The surface this binder covers joins a hydrophobic helix near the target's C-terminus to a lysine-bearing loop, the helix that follows it, and neighboring loops. The target is a CoA-binding domain-containing protein from unclassified candidate division Zixibacteria, and its partner is a 72-residue, three-helix minibinder. All structures and binding effects here are computed, not measured.

Target sequence: MKDAVKKFVQSKTIAFYGASPGGKKFGNAVYKTLRKNDYNLIPVHPTADTIEGDKAYSNPESLPVKPEAAFICMKPDKAETVIDQLAEGGIKRIWFQQGADFANAIKKAEAAGIETVSGKCILMYAEPVTGLHAFHRWLWKLLGKY

Starting binder, the first running best: GFEEYEEIFKPGKDDLKKAVEELKELGFSKEQTMDILADYAEYQFEQFKDPNENAGELKAYLLLLFYKFIYN

Predicted complex (target, then binder):
Amino acid sequence: MKDAVKKFVQSKTIAFYGASPGGKKFGNAVYKTLRKNDYNLIPVHPTADTIEGDKAYSNPESLPVKPEAAFICMKPDKAETVIDQLAEGGIKRIWFQQGADFANAIKKAEAAGIETVSGKCILMYAEPVTGLHAFHRWLWKLLGKY
Amino acid sequence: GFEEYEEIFKPGKDDLKKAVEELKELGFSKEQTMDILADYAEYQFEQFKDPNENAGELKAYLLLLFYKFIYN
Repeated sequence: MKDAVKKFVQSKTIAFYGASPGGKKFGNAVYKTLRKNDYNLIPVHPTADTIEGDKAYSNPESLPVKPEAAFICMKPDKAETVIDQLAEGGIKRIWFQQGADFANAIKKAEAAGIETVSGKCILMYAEPVTGLHAFHRWLWKLLGKY
Repeated sequence: GFEEYEEIFKPGKDDLKKAVEELKELGFSKEQTMDILADYAEYQFEQFKDPNENAGELKAYLLLLFYKFIYN
């Protein structure tokens, strides 16, 4: 897990799942934070032409570069549906954003030979650390008491 | 009640205020910020979708707190 985290945050290009065209999802905040931190993000969305001012693509095979890493900030049932296309597209690493139970998607990804990170917030590991990270860490700790 | 949640959330309020300010600096409108934080809450509370009677109240309080910090 520690080595998988390091490999992921060192990835130059990340296929990004979970940002919306209207800027309405938590994934949009993560997207803009990582882009500000110089990550090369390529948004993947089934129907949108643009996300946060960047060209969006409907599947990994249409991407202008071949990413090794994918970040998923979606509901678990949706995350499960994109694993096959990620595997076919040559993705080697997936980060499932902390906050939801991705057990089924993780099982599917690992069966396809994909290295996974889960139960961790990417904002805690992608420098520099932000105020969103501090609030998330506090809330996550609070929710662990329930 | 919500009085319990006021004390529970008190330590995190400064961090939330900073988070709201960061979303503004990233270029999100107040409406977008509310939508983003509401989606964040839904995402985080997915783990409580099975019976946990306190999770619904906790989520409701959190959404009211988001609204207060965004629009006040």

Binder loop residue N52 has no steady contact with the target. Briefly: N52I and binding? Essentially no predicted effect. The isoleucine reaches target Y146, but that contact alone appears to add little.

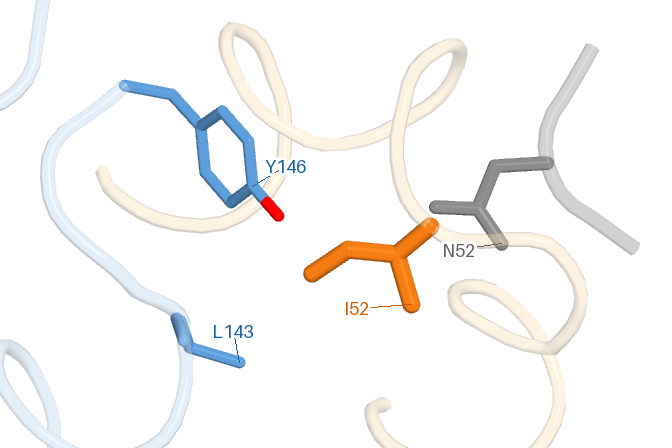
N52I near target L143 and Y146, with the old binder overlaid on the new pose (old side chain gray, new orange, target blue). Only one of the repeated predictions is pictured each time, with dashes for its possible hydrogen bonds; the discussion ignores those that don't recur across predictions.

In binder helix 1, G12 grazes target F135 and W138, A19 meets target L132, and L26 contacts target K32; in helix 2, I36 lies against target K24, K25 and F26. How would G12F+A19L+L26Q+I36Q change the interaction? It is predicted to weaken it greatly. No reliable bound arrangement emerges. Crowding at the small positions or lost hydrophobic packing could be responsible.

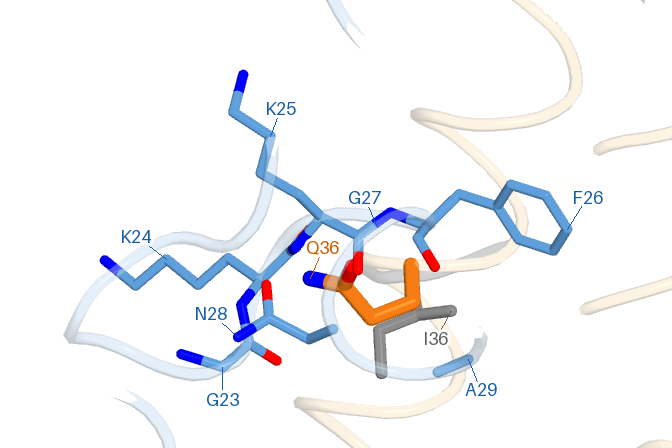
I36Q overlaid on the earlier pose, beside target K24, K25 and F26.

Binder D15, in helix 1, rests on target A134 and F135. True or false: relative to the running best, D15M would favor binding. False; predicted binding is about the same. Methionine adds target W138, perhaps offset by packing lost elsewhere, including binder Y40 against target F135.

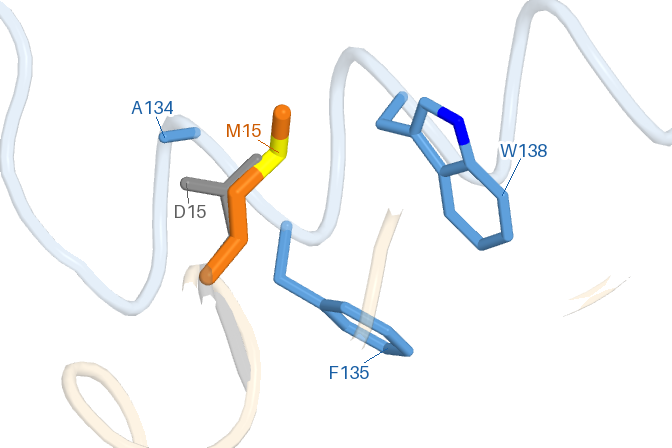
D15M beside target A134, F135 and W138.

Binder loop residue G27 only brushes target K32. Briefly: G27H and binding? Severely impairs it, by prediction. The binder cannot be placed with confidence. So slight a contact does not explain this; the turn may need a backbone shape that glycine adopts most easily.

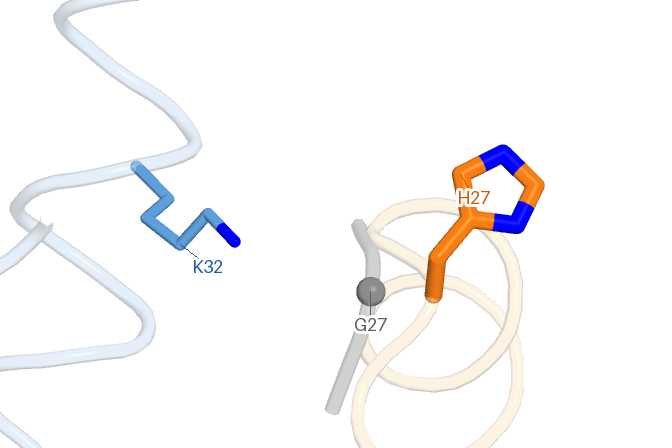
G27H overlaid on the earlier pose, near target K32.

Binder D35, in helix 2, leans on target K24. How would D35S change the interaction? It likely wouldn't change predicted binding. Serine keeps the contact and hydrogen-bonds to that lysine's backbone, suggesting the negative charge is dispensable.

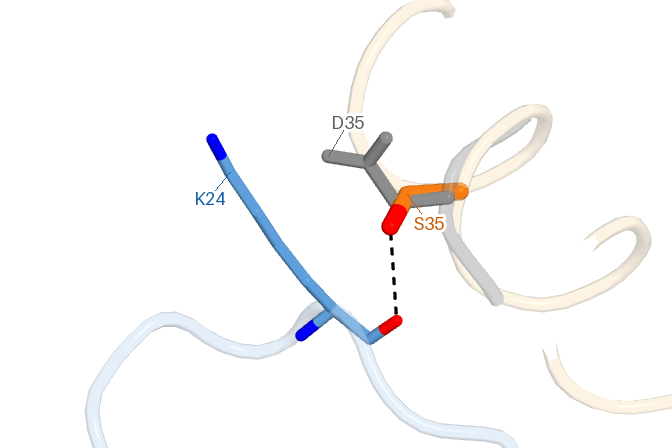
D35S beside target K24.

In binder helix 1, I8 touches target L142, and L23 touches target A29 and L132. In helix 2, Y40 sits among target F26, F135 and L139 and hydrogen-bonds to H136, while Y43 covers the target patch around M74 and A100 and bonds to the Q97 backbone. True or false: I8R+L23Y+Y40F+Y43K would favor binding. False; it is expected to strongly disfavor it. No convincing complex forms. Losing both tyrosine hydroxyls and putting charges on nonpolar patches are plausible causes that cannot be separated here.

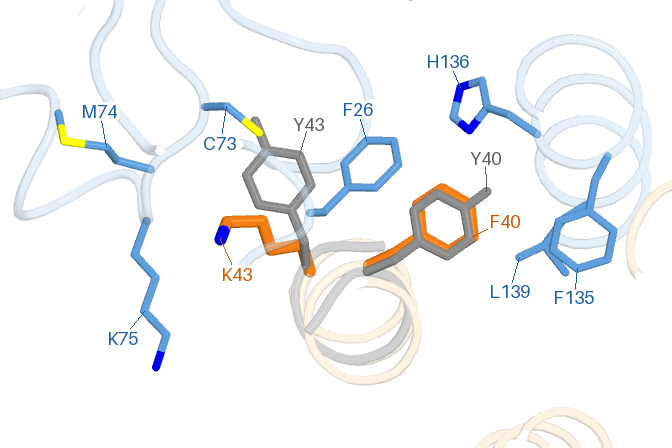
Y43K and Y40F overlaid on the earlier pose, near target F26, M74 and H136.

Binder P11, in helix 1, skims target W138. Briefly: P11Y and binding? No appreciable effect is predicted. Tyrosine also just skims the tryptophan, so its ring apparently finds little to grip.

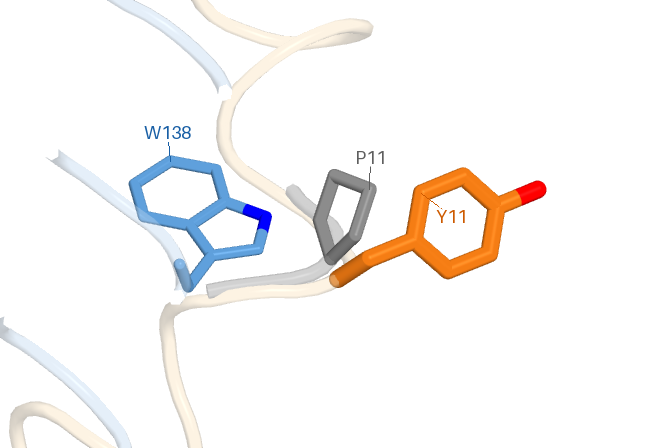
P11Y near target W138.

Binder G12 grazes target F135 and W138, D39 forms a salt bridge with target K25, Q44 hydrogen-bonds to the target Q98 backbone, and L62, in helix 3, touches target L139. How would G12W+D39E+Q44Y+L62V change the interaction? It would sharply weaken modelled binding. Binder W12 reaches target W138 and K141, the glutamate keeps the salt bridge, and binder Y44 meets target W140 and L143. The Q98 bond disappears and valine makes no steady contact, losses that may outweigh the added aromatic packing.

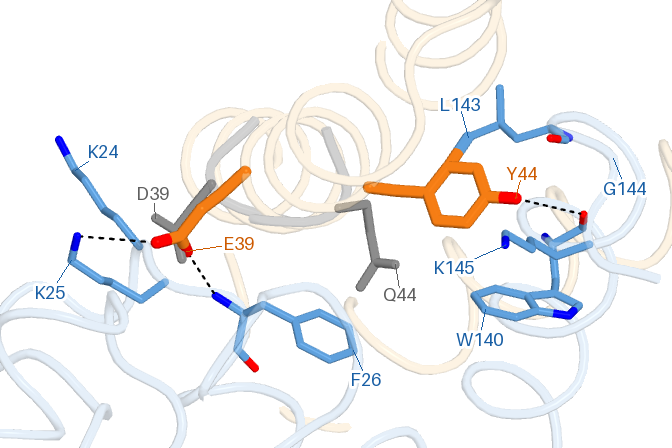
Q44Y and D39E with target K25, F26, W140 and L143.

Binder F66, in helix 3, lies against target F135. True or false: F66N would favor binding. False; it is predicted to disfavor it. Asparagine loses the contact, and a small polar group probably suits this hydrophobic neighborhood poorly.

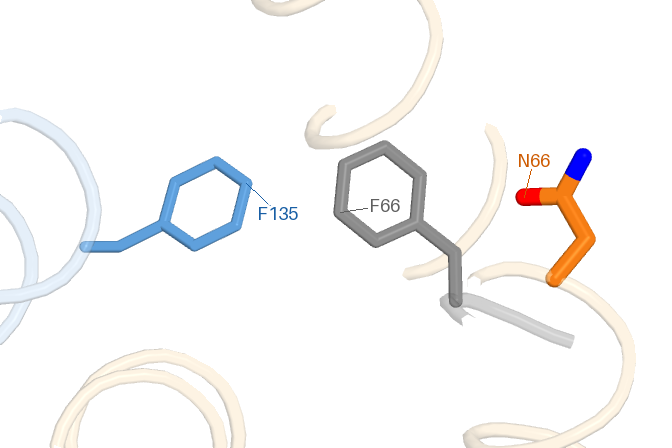
F66N near target F135.

Binder Q44, in helix 2, hydrogen-bonds to the backbone of target Q98. Briefly: Q44D and binding? Greatly impairs it, as computed. The binder's placement becomes uncertain. Aspartate is shorter, charged and unable to donate a hydrogen bond, so glutamine's reach and amide likely matter.

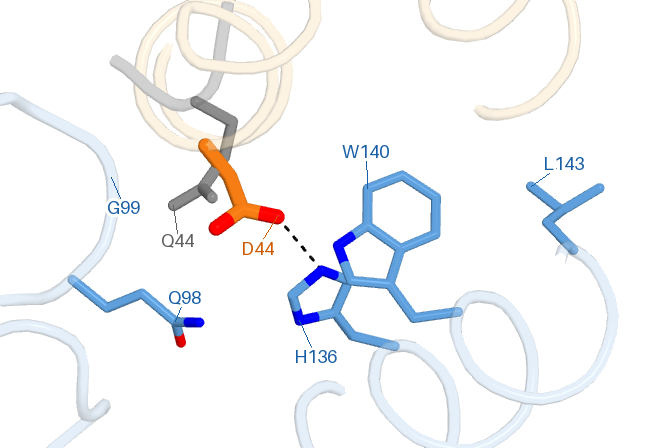
Q44D near target Q98, G99 and W140.

The running best is still the starting design. Its Q47, in helix 2, touches target W140; its L58, in helix 3, touches target Y146; and its loop residues N52 and E53 make no lasting contact. How would Q47Y+N52I+E53P+L58I change the interaction? It is predicted to strengthen it, and this variant becomes the running best. Binder Y47 spreads across target G99, A100, D101 and W140. Both isoleucines touch target Y146, with I52 also reaching target L143, while the proline stays clear. Binder Q44 shifts its hydrogen bond to target W140. The tyrosine's broad ring may help, and proline may stiffen the loop, but only N52I has been tried alone, and it was neutral.

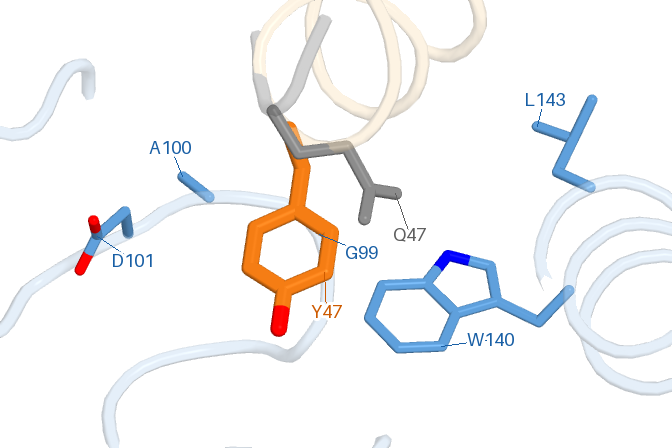
Q47Y with target G99, A100, D101 and W140.

Binder L23 lies by target A29, I36 by target K24 and K25, and I52 by target L143 and Y146, while binder Q44 bonds to target W140. True or false: relative to the running best, L23F+I36M+Q44M+I52M would favor binding. False; predicted binding is far weaker. No dependable pose is found. Methionine cannot replace the glutamine's amide, consistent with the earlier changes at 44, though the other three changes may contribute.

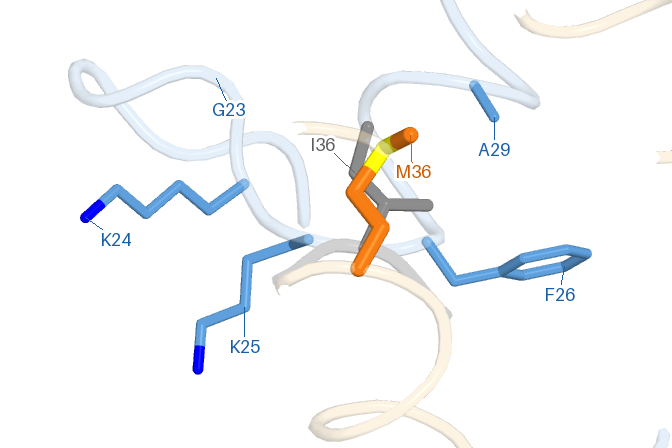
I36M beside target K24, K25 and F26.

Binder loop residue F48 covers target W140, L143 and G144. Briefly: F48L and binding? Little or no predicted effect, so F48 stays. Leucine retains only target W140 and neighboring binder Y47 shifts its contacts, suggesting this edge can adjust to a smaller hydrophobe.

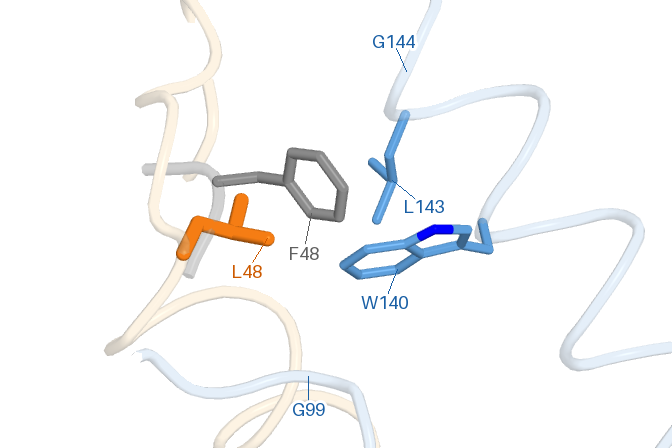
F48L near target W140, L143 and G144.

Binder F69, in helix 3, has no persistent target contact. How would F69L change the interaction? It would strengthen predicted binding, and the change is carried forward. Leucine makes no steady contact either, so direct contacts do not explain the gain. Repacking within the binder is possible: its L62 leaves target L139 and replaces binder F66 against target F135.

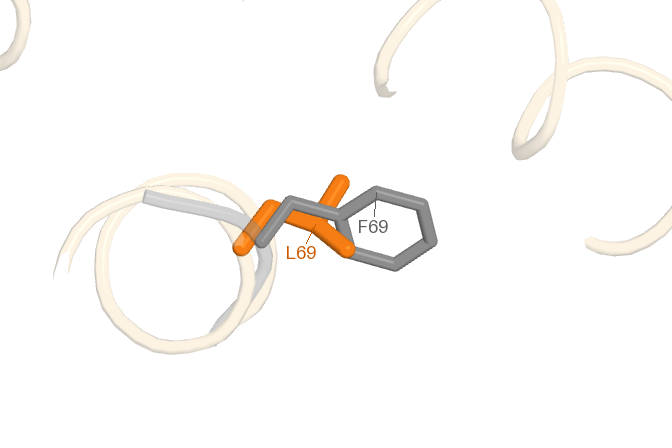
F69L, with no target residue close enough to draw.

Binder I8 touches target L142, L26 touches target K32, loop residue F28 lies across target N28, A29, K32 and E52, and binder Y40 bonds to target H136. True or false: I8D+L26V+F28D+Y40Q would favor binding. False; it is computed to disfavor it heavily. The complex is no longer well defined. Stripping away hydrophobic side chains and placing an acid near target E52 could both hurt.

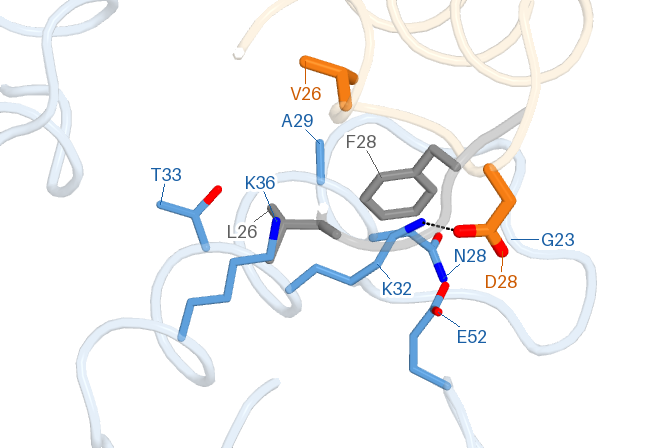
F28D and L26V near target N28, A29, K32 and E52.

Binder D15 rests on target A134 and F135, binder F28 and Y40 sit as just described, and binder Y47 now meets target K75, P76 and A100. Briefly: D15H+F28E+Y40Q+Y47T and binding? A large predicted impairment. No trustworthy placement results, plausibly because three aromatic rings leave the interface together.

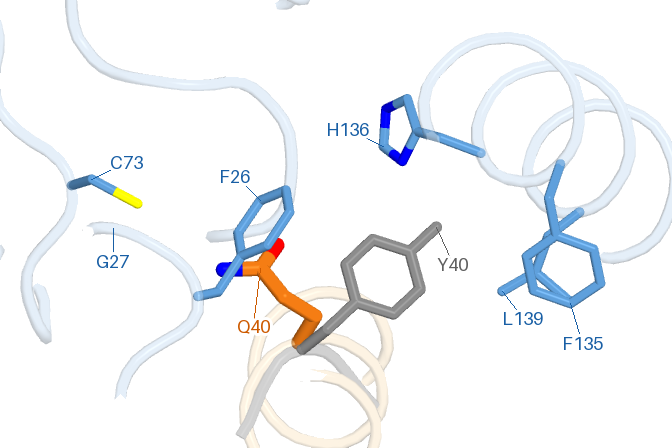
Y40Q overlaid on the earlier pose, among target F26, F135, H136 and L139.

Binder I36 contacts target K24 and K25, Y40 occupies the site by target H136, Y43 covers target C73, M74, G99 and A100, and binder loop residue K49 touches target D101. How would I36E+Y40Q+Y43M+K49L change the interaction? It is expected to weaken it drastically. The binder finds no clear position. Losing both tyrosines is a reasonable explanation, although no single change is isolated.

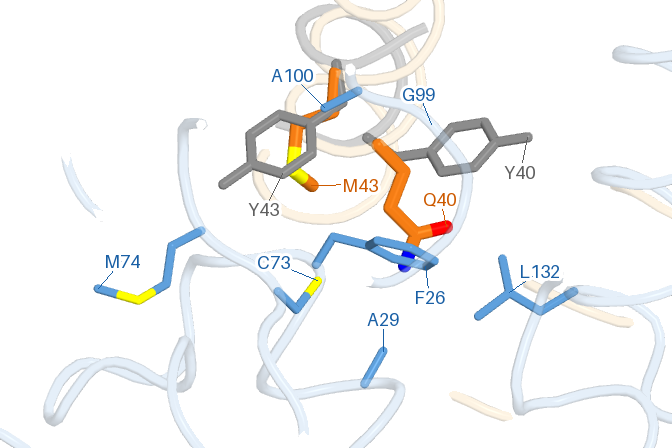
Y43M and Y40Q overlaid on the earlier pose, near target F26, C73, M74 and A100.

The overall best design carries Q47Y+N52I+E53P+L58I+F69L. Its modelled interface is confident, and its predicted binding is far better than the starting design's.

Final sequence: GFEEYEEIFKPGKDDLKKAVEELKELGFSKEQTMDILADYAEYQFEYFKDPIPNAGEIKAYLLLLFYKLIYN

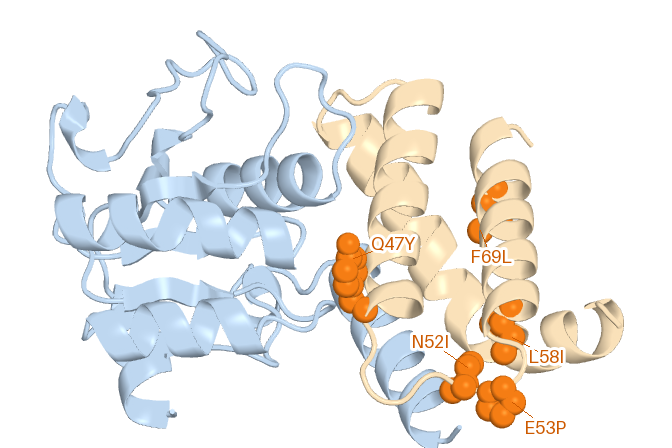
The final complex, with the target pale blue, the binder pale orange, and side chains that differ from the start as orange spheres.

The predictions favor a binder whose second helix presents tyrosines: Y40 by target F26, F135 and H136, Y43 over target M74 and A100, and Y47 by target K75 and P76. They also favor keeping binder I36 against the lysine loop and binder F28 against target A29 and K32. The evidence for each of these comes from combined changes. An acid at binder 39 pairs with target K25, while binder I8, F9, L16 and L62 cover the target's hydrophobic helix.

Single changes support glutamine at binder position 44, glycine at 27, phenylalanine at 66 and leucine at 69, so residues with little target contact also deserve care. Binder positions 11, 15, 35, 48 and 52 each tolerate the substitution tried alone. The predictions argue against removing the amide at 44, enlarging the loop glycine, or trading interface aromatics for polar or charged side chains.